A binder for this site on a TIGR02444 family protein from Pseudoalteromonas has to cover greasy helical surface while accommodating the charges around it. Leucines, alanines and aromatic rings lie close to lysines, arginines and carboxylates, so a side chain can suit one neighbor and offend the next.

The target sequence: MPNSINSATFWQFSLKFYSDSKVAETLLHWQNHHHKNVNVCLLLLYLNQQHFELSSSHLTELINTLGPFNLTFTQPLRTLRIQLKQHSDLPHYQAMRTQLLATELQFEQQEQQLLIDKLIEFKLGSTSTPDNLSLYINKDLQCAKTDLNQTLLQLKQSAE

The starting design, a 70-residue minibinder: MSSSSEFDGLSLEEQKEMFRRFIKEAGKEVGEDFGEAALAEFESKPIKSPEDLLIPMRAFLDDYEDLRDQ

Backbone model:
Amino acid sequence: MPNSINSATFWQFSLKFYSDSKVAETLLHWQNHHHKNVNVCLLLLYLNQQHFELSSSHLTELINTLGPFNLTFTQPLRTLRIQLKQHSDLPHYQAMRTQLLATELQFEQQEQQLLIDKLIEFKLGSTSTPDNLSLYINKDLQCAKTDLNQTLLQLKQSAE
Amino acid sequence: MSSSSEFDGLSLEEQKEMFRRFIKEAGKEVGEDFGEAALAEFESKPIKSPEDLLIPMRAFLDDYEDLRDQ
């Protein structure tokens, strides 16, 4: 794997990508309503930008490496934060929400590290126009895919 | 721009400006009062690194999603 593919550059890509409101809305909608892991989606988009191509078996290994941490920590914390919204009139609500969000972001950074640690074990092929997101996105979600590809192109141009 | 070379991409100020534009566009969609309040909240925060953007961004996105689902 090239030295440019690491946790730091992946996280920086994620920050830039979230700055596009349509991308952010789409990814969070997929997470909240379609059980898609946002970090997996971001990794697949990141690899598109880096011109690397995954196989279906690579994707399965990536998802499996996340499973234990995601189920034990990230999902339960996210559920707790969502439940807390039903009590938003509590005097310390904003402080509690802020700390839960901060912890959730730390868990997501750990998930990105797990993904990168697994990814560097692979020997990936290169191509000029990979479409790794298609490995993960089912028919119900394909209509939003075109918007994400256009956004990815815009982010690549802005980074240059 | 020496700051952009640290991350091979957008500077911190460029990232902040992108988020400001996002807040303004969201306000046009779901309500100008929401957009104005969210922008004022963002401007009140001491943002010294890209990591300092994360909590404001996630809090904003969480509120924005709730308003759009109404």

Every structure and outcome here was computed, and nothing was measured. Mutations were always made in the binder, each time on the current lead, which was initially the starting design.

The first design changed P to L at position 50 and A to G at position 59, and the modelled interface improved. Proline had only grazed target Q12 and L15, whereas leucine rested against L15 and K16. Glycine kept the backbone hydrogen bond to target R97. Better nonpolar coverage is a plausible explanation, though the mutations were not separated. Both entered the lead.

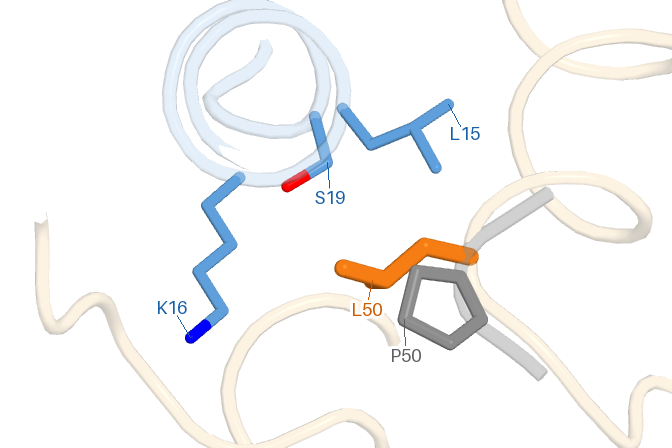
P to L at position 50 near target L15, K16 and S19, with the old binder laid onto the new pose, the old side chain gray, the new one orange and target residues blue. Here and below, any dashes link polar atoms that lie close in one sampled model; the discussion ignores those that don't recur across predictions.

Changing L to H at position 54, R to Q at position 58 and Y to H at position 64 was strongly disfavored by the calculation. No reliable binding pose emerged. Binder L54 had covered target L15, Y18, S19 and L105, R58 had formed salt bridges with target E104 and E108, and Y64 had hardly reached the target. Disturbing packing and charge pairing together may have been too much. The lead stood.

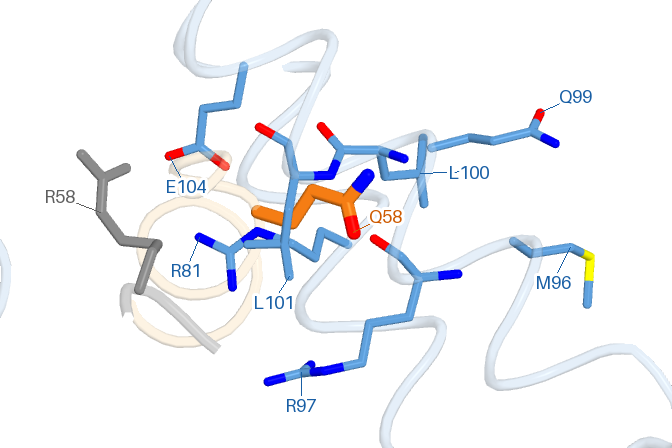
R to Q at position 58, laid onto the earlier design's pose, with target R81, R97, L101 and E104 among its surroundings.

With D to G at position 8 and Q to R at position 15, predicted affinity rose. Position 8 remained peripheral. The arginine kept glutamine's hydrogen bond to target S19 and added one to the backbone of target K16, as a longer side chain rich in donors can. That may account for the gain, although glycine could have contributed. This became the current lead.

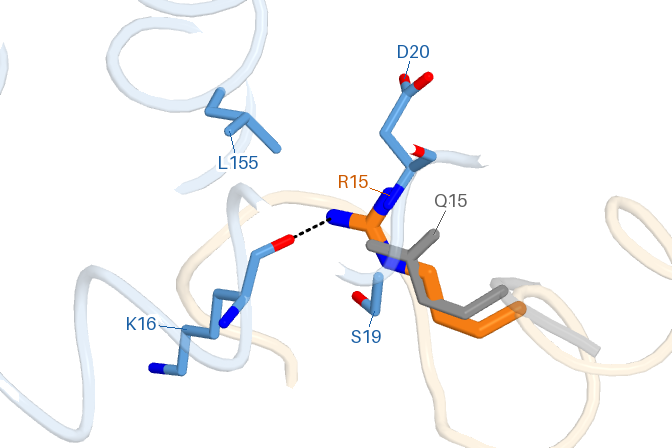
Q to R at position 15 beside target K16, S19, D20 and L155.

The combination of F to L at position 7, L to H at position 54 and R to K at position 68 left the modelled interface about as good as before. L7 traded target K16 for F17, D20 and L155. H54 still lay against target Y18 and L105 and hydrogen bonded to the backbone of L15, while K68 preserved the salt bridge to target E25. Histidine could therefore fit at 54 in this setting, but nothing was carried forward.

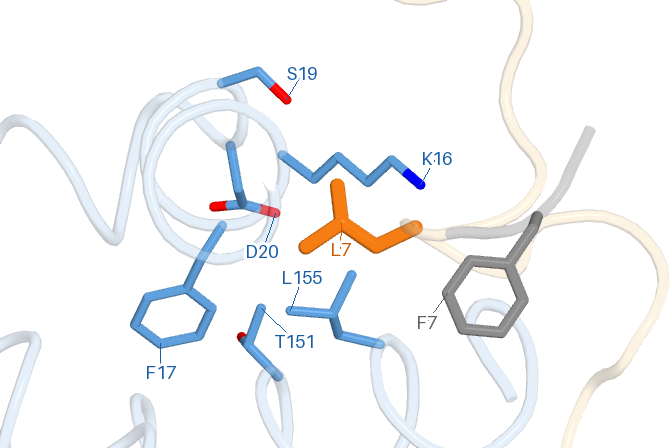
F to L at position 7 near target K16, F17, D20 and L155, with the old binder laid onto the new pose.

Pairing F to L at position 7 with R to N at position 58 was predicted to be advantageous. Here leucine touched target K16, just as phenylalanine had. R58 had paired with target E104 and E108, but also sat near the like charges of R78 and R81. Asparagine gave up the salt bridges, kept a hydrogen bond to target Y18 and nestled against that residue. Relief of repulsion may have helped, though neutrality had not rescued the earlier glutamine design. Both mutations were kept.

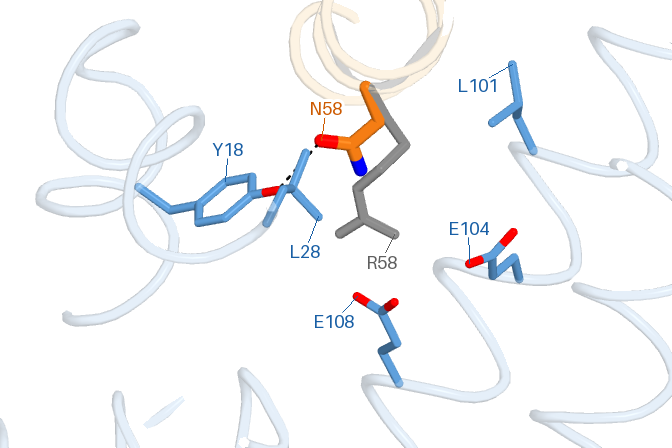
R to N at position 58 among target Y18, L28, L101, E104 and E108.

After F to K at position 22 and I to H at position 55, the modelled interface deteriorated. The phenylalanine had lain across target S21, K22 and E25, and lysine replaced that packing with a salt bridge to E25. H55 touched target L101 and A102, a nonpolar spot for a polar ring. Binder D62 also lost its salt bridges to target K85 and R97. New contacts elsewhere apparently did not compensate, and the lead was unchanged.

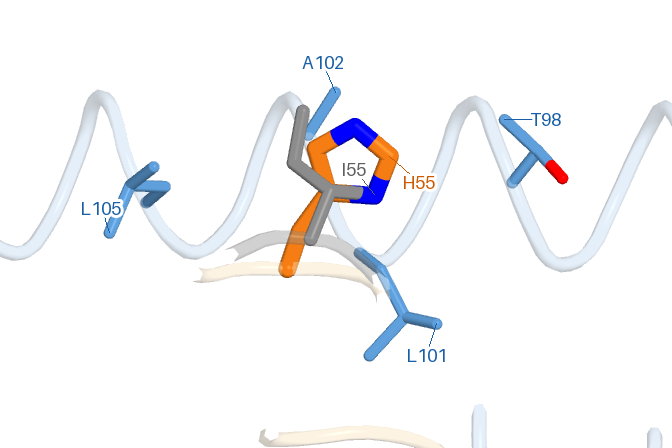
I to H at position 55 facing target T98, L101, A102 and L105.

Changing Y to F at position 64 and R to K at position 68 made no real difference to predicted affinity. Either ring merely brushed target E25, and either positive side chain formed a salt bridge with it. These conservative mutations were not adopted.

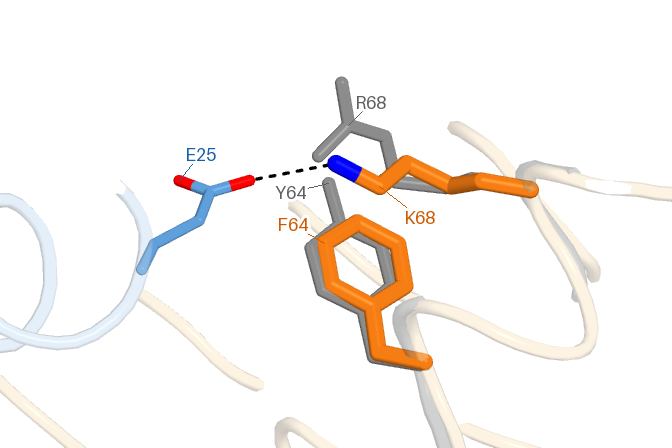
Y to F at position 64 and R to K at position 68 near target E25.

The calculation favored a design with E to D at position 36, L to F at position 50 and Y to L at position 64. Position 36 had no lasting target contact, and 64 stayed marginal. F50, however, extended its packing from target L15 to S19, while binder L7 gained target Q12 and L15 and binder L10 gained K16. The larger ring may have consolidated this patch, though it was not tested alone. All three mutations joined the lead.

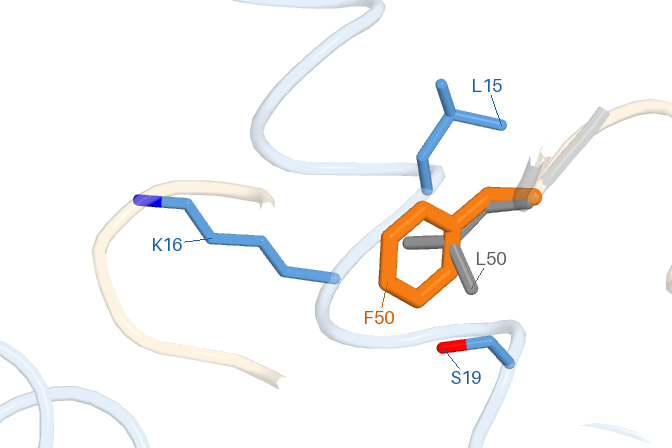
L to F at position 50 against target L15, K16 and S19.

Together, E to D at position 51, E to D at position 65 and D to Y at position 69 were predicted to be tolerated, with no clear gain. The shorter acids kept their hydrogen bonds, D51 to target W11 and D65 to target N32 and H33. Y69 added a hydrogen bond to target H29 and packed against H29 and H33, but binder M57 lost target Y18, S21 and A24. Gains and losses may have cancelled. The lead stayed.

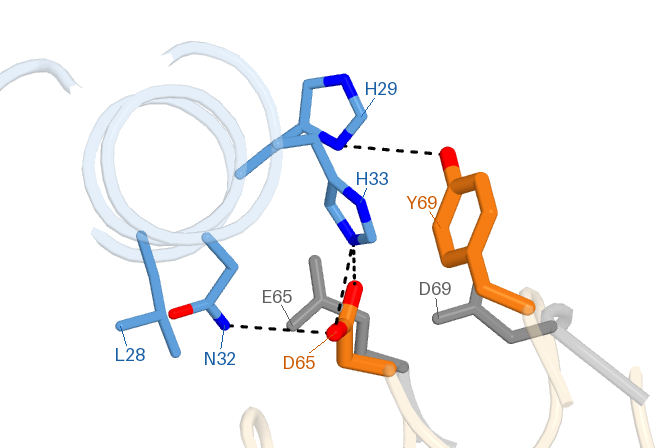
E to D at position 65 and D to Y at position 69 beside target L28, H29, N32 and H33.

Predicted affinity fell sharply with F to L at position 19 and D to W at position 63, and the binder could not be placed with confidence. Binder F19 had scarcely touched target S21, but D63 had formed salt bridges with target K85 and R97. Replacing that charge with a bulky ring is the likelier cause, although F19 may have supported the binder's fold. The design was discarded.

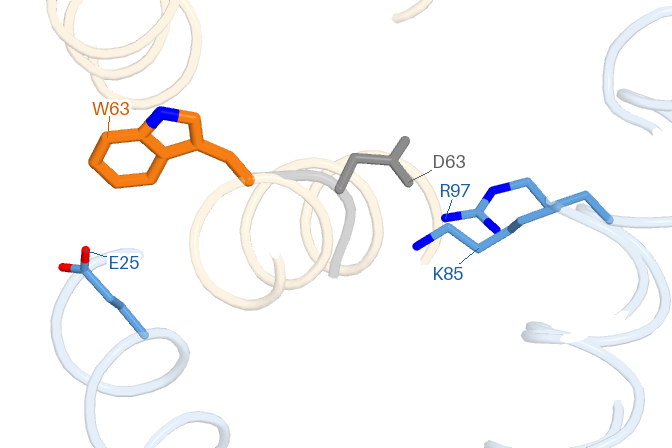
D to W at position 63, laid onto the earlier design's pose, with target E25, K85 and R97.

Mutating E to D at position 51 and D to P at position 63 was predicted to be severely damaging. Again there was no dependable pose. Since D51 had been tolerated in other company, suspicion falls on proline, which removes the charge facing target K85 and R97 and tends to break a helix. Neither mutation was kept.

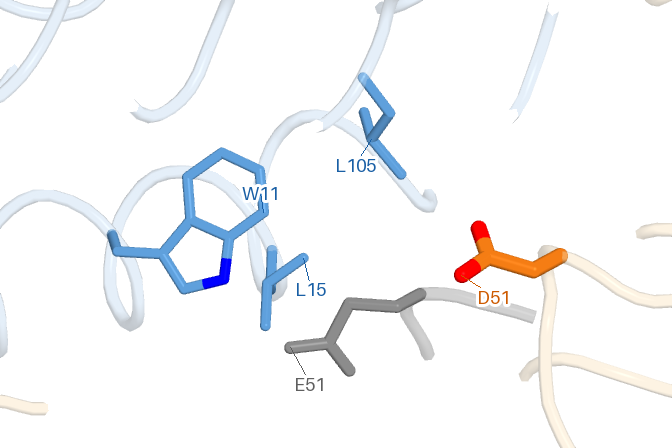
E to D at position 51, laid onto the earlier design's pose, near target W11, L15 and L105.

A design with M to N at position 18 and M to H at position 57 was disfavored by the calculation. Binder N18 lost methionine's contact with target D20. H57 stayed against target Y18 and S19 and hydrogen bonded to S21, but no longer reached A24. Binder L7 and L10 also lost packing. Flexible, nonpolar methionines seem to have suited this surface better, and the lead retained them.

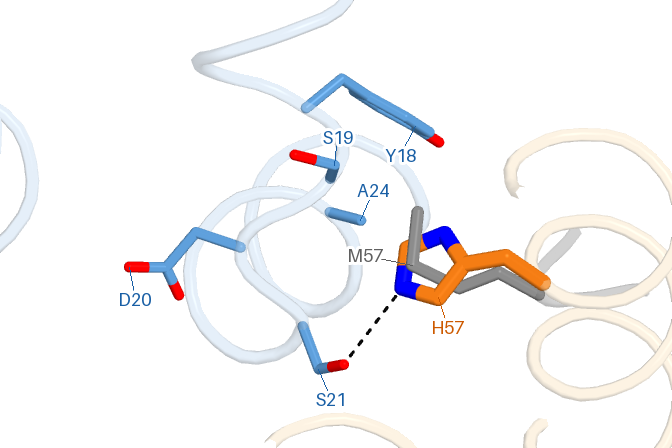
M to H at position 57 among target Y18, S19, D20, S21 and A24.

With L to I at position 61 and D to T at position 69, predicted affinity held level. Isoleucine covered target A24, E25 and L28 as leucine had, and threonine gave up only a glancing contact with target H33. The lead did not change.

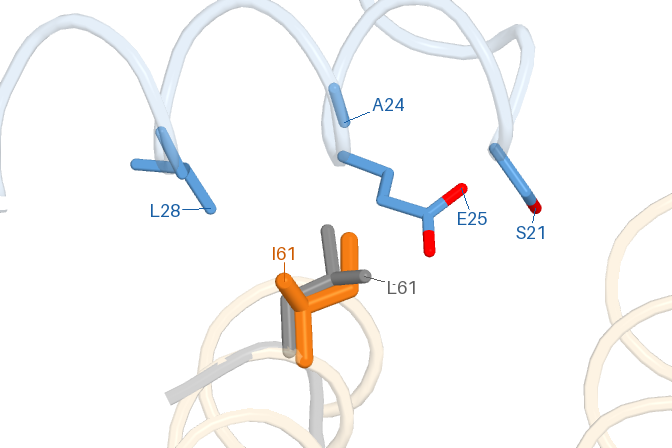
L to I at position 61 beside target S21, A24, E25 and L28.

The modelled interface deteriorated badly after I to H at position 55 and R to Y at position 68. Histidine shifted the packing from target L101 and A102 to A102 and L105. Tyrosine lost the salt bridge to target E25 and found no stable partner. Both designs containing H55 had lost ground, but the missing charge pair may have added to the damage here. This one was also set aside.

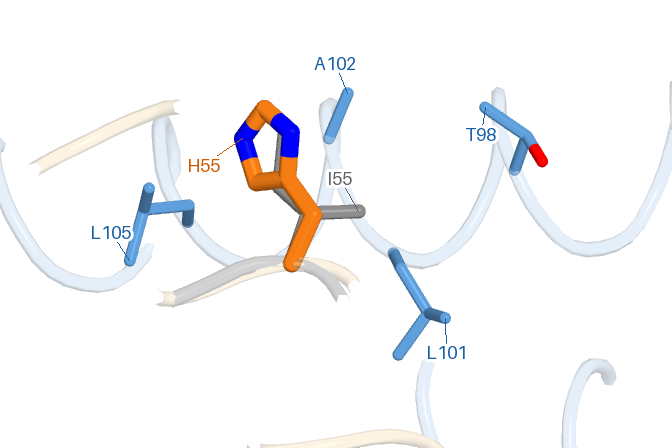
I to H at position 55 near target T98, L101, A102 and L105.

Changing R to P at position 15 and L to H at position 54 lowered predicted affinity. Proline still touched target S19 but could not supply arginine's hydrogen bonds to S19 and the K16 backbone. H54 bonded to the target L15 backbone while losing S19 and L105, and binder M57 lost packing too. Because H54 had once been accommodated, proline is the stronger suspect. The lead was retained.

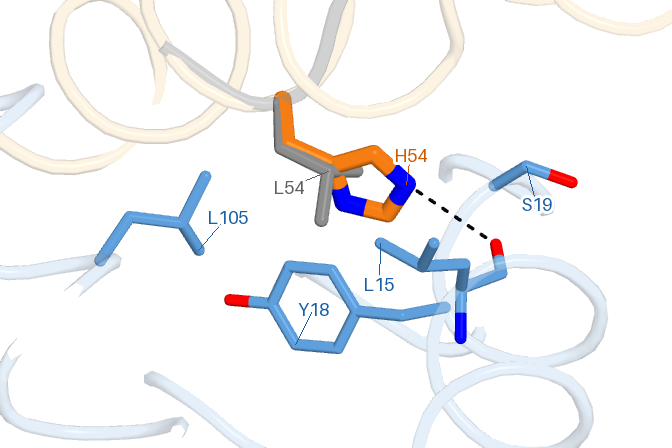
L to H at position 54 among target L15, Y18, S19 and L105.

The calculation strongly disfavored I to F at position 55 with N to Y at position 58. F55 spread onto target T98 and L105, and Y58 left target Y18 for L28, L101, E104 and L105, hydrogen bonding to E104. Meanwhile binder E51 lost its hydrogen bond to target W11, and binder L7 lost Q12 and L15. The added bulk may have displaced the binder, so broader local contact did not mean a better fit. Neither mutation was adopted.

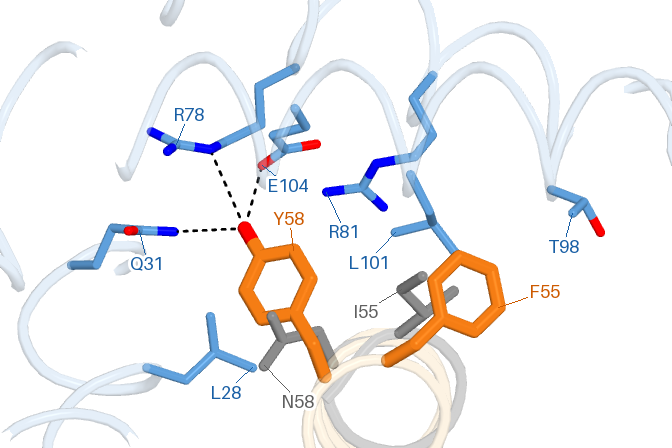
I to F at position 55 and N to Y at position 58, with target L28, T98, L101 and E104 among the surrounding residues.

The best design overall was thus the lead that introduced F50. It differed from the start by L7, G8, R15, D36, F50, N58, G59 and L64, had a confidently modelled interface, and was predicted to bind far better.

Its sequence: MSSSSELGGLSLEERKEMFRRFIKEAGKEVGEDFGDAALAEFESKPIKSFEDLLIPMNGFLDDLEDLRDQ

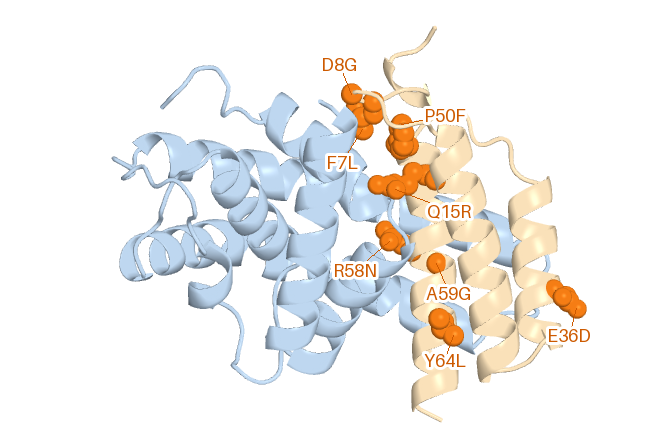
The whole final complex, with the target pale blue, the binder pale orange and side chains that differ from the start as orange spheres.

For this target, the predictions favor a nonpolar face carried mostly by the binder's third helix: F50 on target L15 and S19, L54 and M57 around target Y18, I55 on target L101 and A102, and leucine or isoleucine at 61 on target A24 and L28. Binder L7, M18 and F22 extend that packing. They also favor a long hydrogen bond donor at binder position 15 for target K16 and S19, and a compact polar residue at 58 for target Y18.

Around this face, the favored designs kept acids at binder positions 62, 63 and 66 toward the target's R81, K85 and R97 cluster, hydrogen bond acceptors at 51 and 65, and a positive charge at 68 for target E25. Positions 64 and 69 appeared more permissive. As most mutations were tested only in company, the cautions are inferences: the predictions argue against prolines in the contacting helices, losing the charge at 63 or 68, polar replacements at 18, 22, 55 and 57, and crowding 55 and 58 with aromatic rings.